Client: The target is DUF4258 domain-containing protein, and the binder is a 76-residue minibinder.
Target sequence: MDIEAIRKAIILNCYEISQHAEREWHNDYLMLADLENAVLTGEIIEMYPDDPRGASCLISGKTTDRSPVHIVIGFLPKGWIRFITVYVPDPNKWEPDWKTRIKR
Starting binder sequence: SPRIRRLIRLLRNFDDLSEKEEDELFKEVIEVLREAEENGVPEEDEELLDELYYLTPKVRAQNYSPEKFNSVFRQV

Predicted complex (target, then binder):
């Protein structure tokens, strides 16, 4: 699944969100619109084919306020996706482009 | 489940762990998640497992490159 297929799922509302995940990003002052913006304007920076819940990827993008956000997106049957987790990337672990890992 | 609660606590404090402790934590987390996918989840653990499912990919993505994760945890 590529970024265009993920964006299509967003536009068609073909996605799942767990209640726990929504509570977590609400506590970080993120709204669904921020996650959608990050997917629509960002890019896939890593693939996780071995995820226990099925294949997933990491997207690096920006909120509507231009703040950096990382989103893990799971791939579901029939072109659906799942918002698995979202976080603000740690500047001690990511270069300023938010796409390149700082070696530890 | 005290086991799942402990795993969640360690994931939330991941930066306090040594590299060996990080790897051992993830081995156990992966086992728990695979067991849950194969065998289902008791009702009393559903909320805890949802939290574990949320935290695990977050901590993995922040701390492990795909190459390092594969080299440490080997995929069948």
């Amino acid at each position: 699944m590529d970024i265009e297929a993920i964006r299509k799922a967003i536009i068609l509302n073909c996605y799942e969100i767990s209640q726990h995940a929504e509570r977590e990003w609400h506590n970080d002052y993120l709204m669904l619109a921020d996650l959608e913006n990050a997917v629509l304007t960002g890019e896939i920076i890593e693939m996780y084919p071995d995820d226990p819940r099925g294949a997933s990827c990491l997207i690096s993008g920006k909120t509507t306020d231009r703040s950096p956000v990382h989103i893990v997106i799971g791939f579901l049957p029939k072109g659906w996706i799942r918002f698995i987790t979202v976080y603000v990337p740690d500047p001690n672990k990511w270069e300023p482009d938010w796409k390149t890992r700082i070696k530890r | 489940s005290p086991r799942i609660r402990r795993l969640i606590r360690l994931l939330r404090n991941f930066d306090d762990l040594s590299e060996k402790e990080e790897d051992e934590l993830f081995k156990e987390v992966i086992e728990v998640l695979r067991e849950a996918e194969e065998n289902g989840v008791p009702e009393e653990d559903e909320e805890l497992l949802d939290e574990l499912y949320y935290l695990t990919p977050k901590v993995r993505a922040q701390n492990y490159s795909p190459e390092k994760f594969n080299s440490v945890f080997r995929q069948v």
Every structure here is predicted, and each call on binding is computed from the modelled interface rather than measured. The first trial makes one change to the starting binder, Y54F. Binder Tyr54, on helix 3, lies against target His20, Ala21, Glu24 and Thr85, and its side chain hydrogen-bonds to the backbone of target Val86. How does the change affect the bound state?

Consultant: The bound state is predicted to be strongly destabilised. Phe54 still rests against His20, Ala21, Glu24 and Thr85, and also reaches Ile84, but the side-chain hydrogen bond to Val86 is gone. Phenylalanine has no hydroxyl to replace it, which probably accounts for much of the drop. The starting binder remains the best design so far.

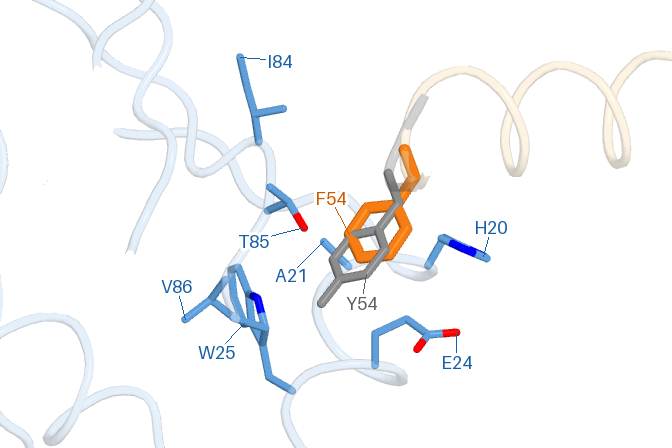
Close-up of Y54F, with the old side chain in gray, the new one in orange and target residues including His20, Glu24, Thr85 and Val86 in blue. These views use one predicted model apiece and draw its polar contacts as dashes; the discussion ignores those that don't recur across predictions.

Client: Next is P57V, again on the starting binder. Pro57 sits one turn further along helix 3, against target Ile84 and Thr85. What's the likely effect?

Consultant: Likely a gain in binding, on the prediction. Val57 keeps Ile84, leaves Thr85 and picks up target Val72, so a greasy side chain now meets two greasy neighbours, a plausible source of the gain. Other contacts shift too: binder Asp50 forms a salt bridge with target Arg53, and binder Tyr53 now touches and hydrogen-bonds to target Asp51. P57V is carried forward, and the design containing it becomes the best design so far.

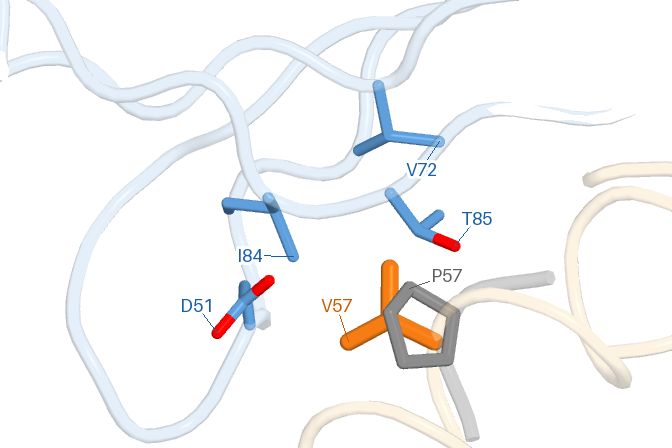
Close-up of P57V, with target residues Asp51, Val72, Ile84 and Thr85.

Client: The third trial repeats Y54F, this time with Val57 in place. In this model Tyr54 touches target Ser18, His20 and Ile84, with no hydrogen bond listed. Does the change strengthen how the binder holds onto the target?

Consultant: No, binding is predicted to stay roughly where it was. Phe54 touches the same three residues. Here the hydroxyl has no listed partner to lose, which would explain why the same change now costs so little. It is not kept.

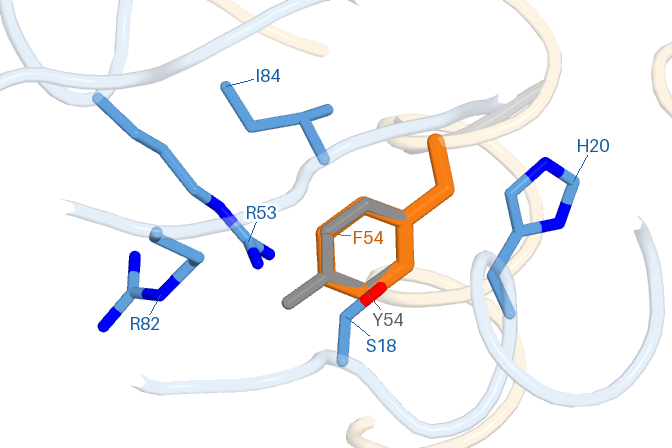
Close-up of Y54F in the design with Val57, with target residues Ser18, His20, Arg53, Arg82 and Ile84.

Client: Then L48D, on helix 3 of the binder. Leu48 has no steady contact with the target. Is the change deleterious to binding?

Consultant: No, it is predicted to be neutral. Asp48 finds no steady contact either, so even a swap from greasy to charged has little at the interface to act on. Leu48 stays.

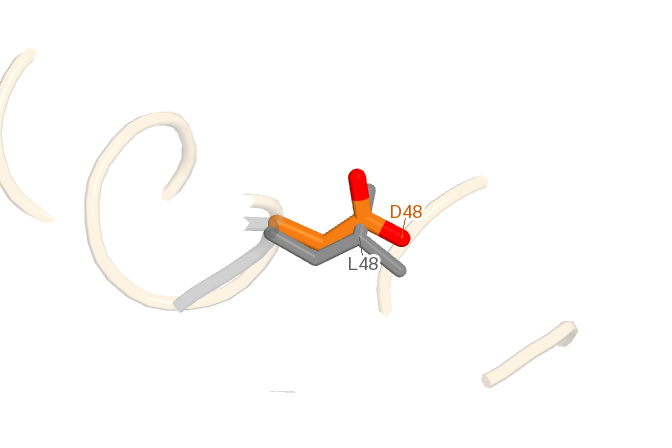
Close-up of L48D, where no target residue is close enough to be drawn.

Client: The fifth trial is P66Y. Pro66 is on helix 4 of the binder and rests against target Glu46. How would you characterise the impact on the bound state?

Consultant: The prediction is a strongly destabilised bound state. That is surprising from the contacts alone: Tyr66 reaches target Tyr48 and Pro49 and hydrogen-bonds to target Asp50. Its bulk may disturb the surroundings, since binder Ala61 loses its touch on Tyr48, but the contacts don't settle the matter. Pro66 stays.

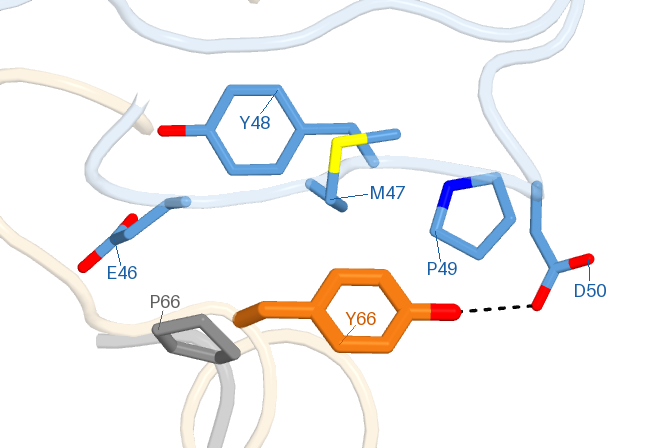
Close-up of P66Y, with target residues Glu46, Met47, Tyr48, Pro49 and Asp50.

Client: Now K58L. Binder Lys58, on helix 3, lies along target Glu24, Thr85 and Tyr87, and forms a salt bridge with Glu24. What's the likely effect?

Consultant: Likely no real change in predicted binding. Leu58 gives up Glu24 and its salt bridge but stays against Thr85 and Tyr87. The greasy contact that remains may make up for the lost charge pairing. The best design so far keeps Lys58.

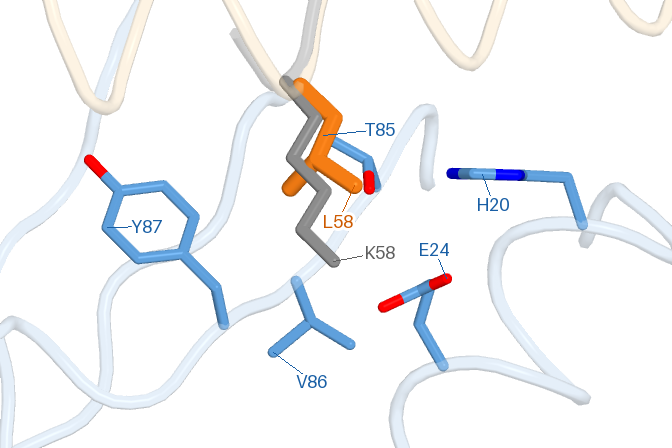
Close-up of K58L, with target residues His20, Glu24, Thr85, Val86 and Tyr87.

Client: The seventh trial moves to helix 1 with D15N. Binder Asp15 forms a salt bridge with target Lys93. Does the change help the binder hold on?

Consultant: No, predicted binding stays about level. Asn15 is uncharged and only grazes Lys93, so the salt bridge disappears. In the model, that one charge pair seems to carry little weight. Asp15 stays.

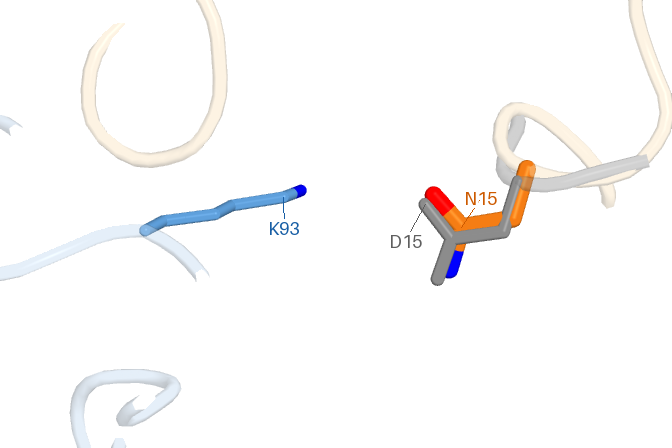
Close-up of D15N, with target residue Lys93.

Client: Next, A61S. Binder Ala61, on helix 3, nestles among target Tyr48, Leu58 and Tyr87, while its backbone hydrogen-bonds to target Arg101. Is the change deleterious?

Consultant: Yes, strongly so by the prediction. Ser61 keeps all of those contacts and even adds a hydrogen bond to Tyr87. The listed contacts therefore don't explain the size of the loss; a slightly larger, polar side chain may simply suit this spot less well than alanine. Ala61 stays.

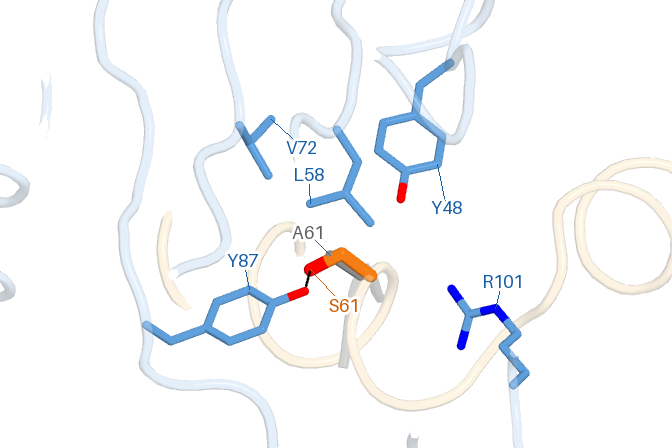
Close-up of A61S, with target residues Tyr48, Leu58, Val72, Tyr87 and Arg101.

Client: Back to helix 4 for P66K. Pro66 still rests against target Glu46. What happens to the bound state?

Consultant: It is predicted to be strongly destabilised. Lys66 has the opposite charge to Glu46, yet it makes only a glancing contact and no salt bridge. Losing the compact, nonpolar contact of proline is a likely part of the cost. Pro66 stays.

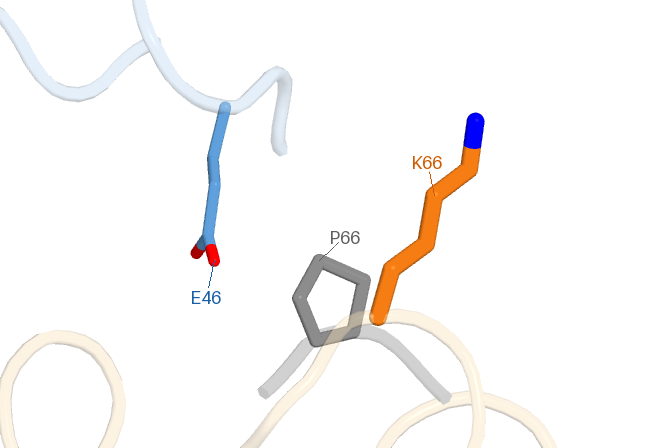
Close-up of P66K, with target residue Glu46.

Client: The tenth trial is D50N, on helix 3. Binder Asp50 forms a salt bridge with target Arg53. What's the likely effect?

Consultant: Likely no real change, as modelled. Asn50 loses the charge but still hydrogen-bonds to Arg53, and that polar link may be enough to hold the level. Asp50 stays.

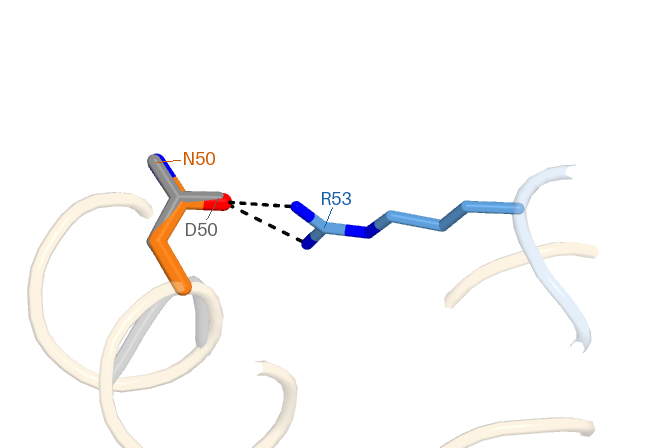
Close-up of D50N, with target residue Arg53.

Client: Now Y53F. Binder Tyr53, on helix 3, touches target Asp51, Pro52 and Arg53 and hydrogen-bonds to Asp51. Does the change strengthen the hold on the target?

Consultant: No, binding is predicted to get weaker. Phe53 still covers Pro52 and Arg53 but loses Asp51 altogether. The missing hydroxyl, and with it the hydrogen bond, is the likely reason. Tyr53 stays.

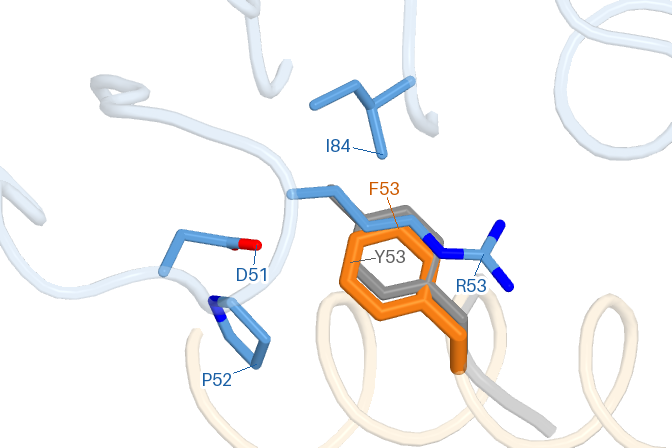
Close-up of Y53F, with target residues Asp51, Pro52, Arg53 and Ile84.

Client: The twelfth trial returns to Ala61, among target Tyr48, Leu58 and Tyr87, with A61T. Is it deleterious to binding?

Consultant: Yes, the prediction is deleterious, though the drop is smaller than with serine. Thr61 trades Tyr48 for target Val72 and keeps the backbone hydrogen bond to Arg101. Binder Tyr53 also loses its contacts with Asp51. The added bulk probably fits poorly here. Ala61 stays.

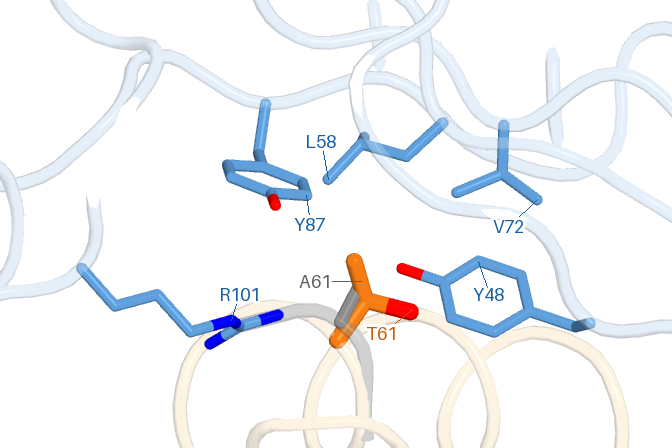
Close-up of A61T, with target residues Tyr48, Leu58, Val72, Tyr87 and Arg101.

Client: And A61I, a larger and wholly greasy side chain in the same place, against the same three target residues? How does the bound state respond?

Consultant: It is predicted to be strongly destabilised. Ile61 keeps every contact alanine had and adds Val72, so more touching does not mean better binding here. Size is the likely problem, since greasiness alone doesn't rescue the position. Ala61 stays.

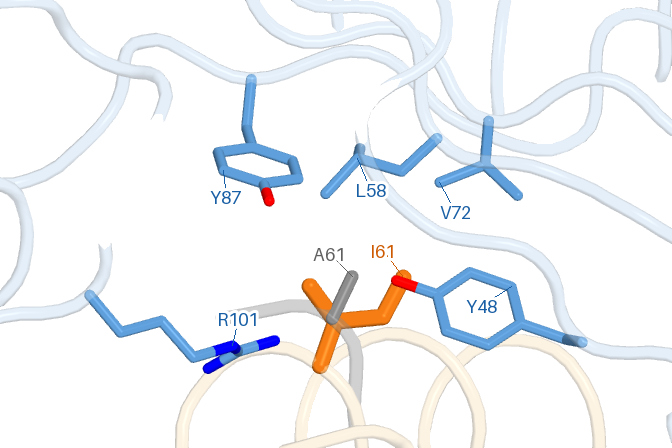
Close-up of A61I, with target residues Tyr48, Leu58, Val72, Tyr87 and Arg101.

Client: Trial fourteen is Y53R. Tyr53 again starts with its hydrogen bond to target Asp51 and its contacts with Asp51, Pro52 and Arg53. What's the likely effect?

Consultant: Likely a loss in predicted binding. Arg53 of the binder now sits near Arg53 of the target, and the two positive charges should repel. The contacts with Asp51 and Pro52 are gone as well. Tyr53 stays.

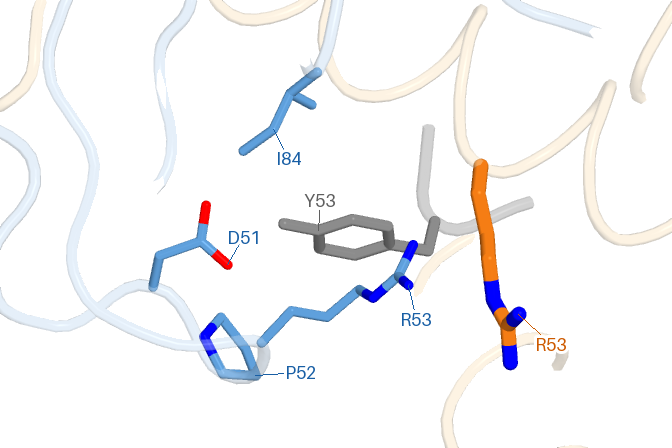
Close-up of Y53R, with target residues Asp51, Pro52, Arg53 and Ile84.

Client: Then Y53I, which replaces the same tyrosine and its contacts with a greasy side chain that has no ring. Does it improve the grip?

Consultant: No, binding is predicted to get much weaker. Ile53 merely brushes target Arg53. It offers neither an aromatic ring nor a polar group, which probably explains why so little of the old contact survives. Tyr53 stays.

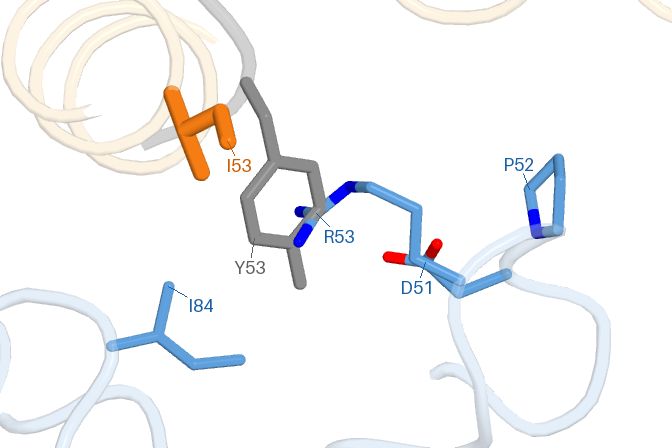
Close-up of Y53I, with target residues Asp51, Pro52, Arg53 and Ile84.

Client: One more at Ala61, with its target neighbours Tyr48, Leu58 and Tyr87: A61R. Is this change deleterious?

Consultant: Yes, strongly deleterious by the prediction. The model doesn't settle on a reliable placement for Arg61, so no new contacts can be described. A long, charged side chain is likely a poor match for a place that alanine fills. Ala61 stays.

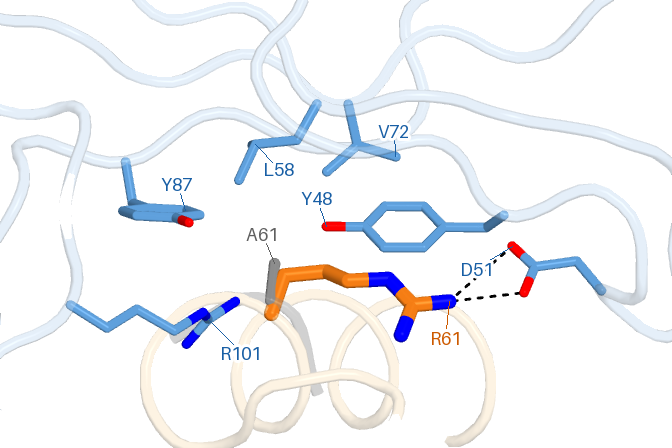
Close-up of A61R, with target residues Tyr48, Asp51, Leu58, Val72, Tyr87 and Arg101.

Client: The seventeenth trial is Y53H, giving up tyrosine's contacts with target Asp51, Pro52 and Arg53 for whatever histidine can make. What is the impact on the bound state?

Consultant: The bound state is predicted to be destabilised. His53 keeps the hydrogen bond to Asp51, still touches Arg53 and gains Ile84, but it loses Pro52. A smaller ring probably covers this patch less well, even with the hydrogen bond intact. Tyr53 stays.

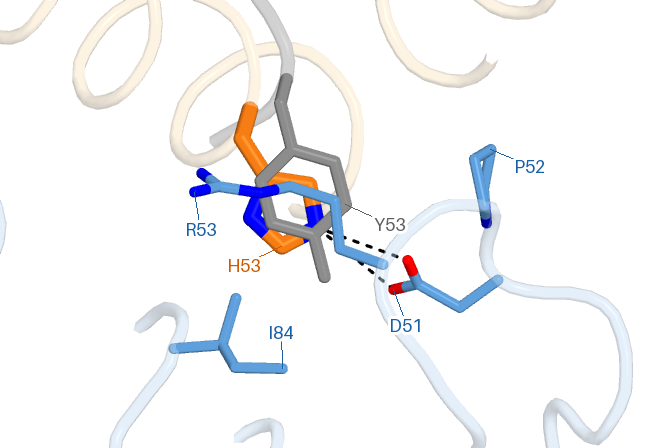
Close-up of Y53H, with target residues Asp51, Pro52, Arg53 and Ile84.

Client: Last, R60L, on helix 3. Binder Arg60 touches target Tyr48 and forms a salt bridge with target Asp50. What's the likely effect?

Consultant: Likely a gain in predicted binding. Leu60 itself does little, only skimming target Arg101, so its own contacts don't explain the result. The gains lie elsewhere: binder Glu51 touches and hydrogen-bonds to target His20, and binder Phe69 settles against Tyr48. Those may be what helps. R60L is carried forward alongside P57V.

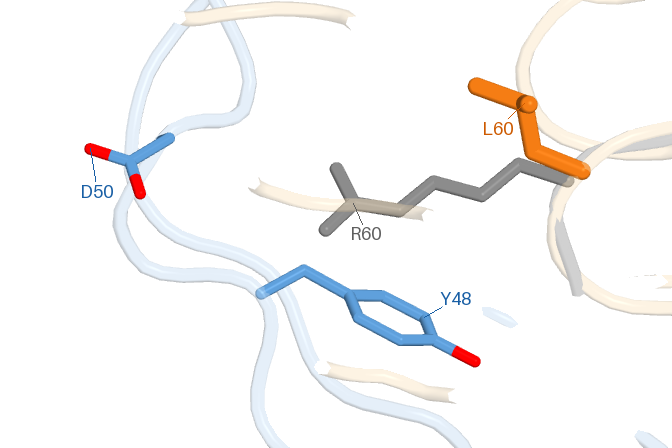
Close-up of R60L, with target residues Tyr48 and Asp50.

Client: So which design finishes best?

Consultant: The one with both P57V and R60L, predicted to be far better than the starting binder. Whether it really binds is unknown.
Final binder sequence: SPRIRRLIRLLRNFDDLSEKEEDELFKEVIEVLREAEENGVPEEDEELLDELYYLTVKVLAQNYSPEKFNSVFRQV

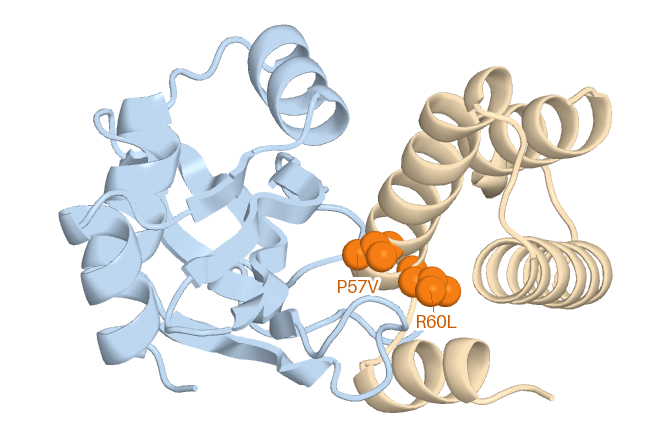
The whole final complex, with the target in pale blue, the binder in pale orange and the side chains that differ from the start as orange spheres.

Client: What does this target want from a binder?

Consultant: The predictions favor a helix 3 that carries most of the interface. At 53 they favor tyrosine: its ring covers target Pro52 and Arg53 while its hydroxyl group allows the bond to Asp51. Phenylalanine, histidine, arginine and isoleucine each give up part of that, and all are predicted to be worse.

At 61 they favor alanine. Serine, threonine, isoleucine and arginine all lose ground, so anything larger is best avoided, even when it adds contacts. At 57, valine is favored over proline, facing target Val72 and Ile84. At 60, leucine is favored over arginine, although the reason is less clear, and a visible salt bridge is no guarantee of value.

On helix 4, proline is favored at 66; both a bulky aromatic and a long charged side chain are predicted to cost a great deal.

Client: And where is there freedom?

Consultant: At 15 and 50, asparagine does about as well as aspartate, and at 58 leucine matches lysine. Position 48 has no steady contact and tolerates a charge. Position 54 depends on its setting: an aromatic ring serves in both designs tested, but the hydroxyl matters only where the model gives it a partner. Those near-level results were each tested alone, before R60L, so combining them remains an open question.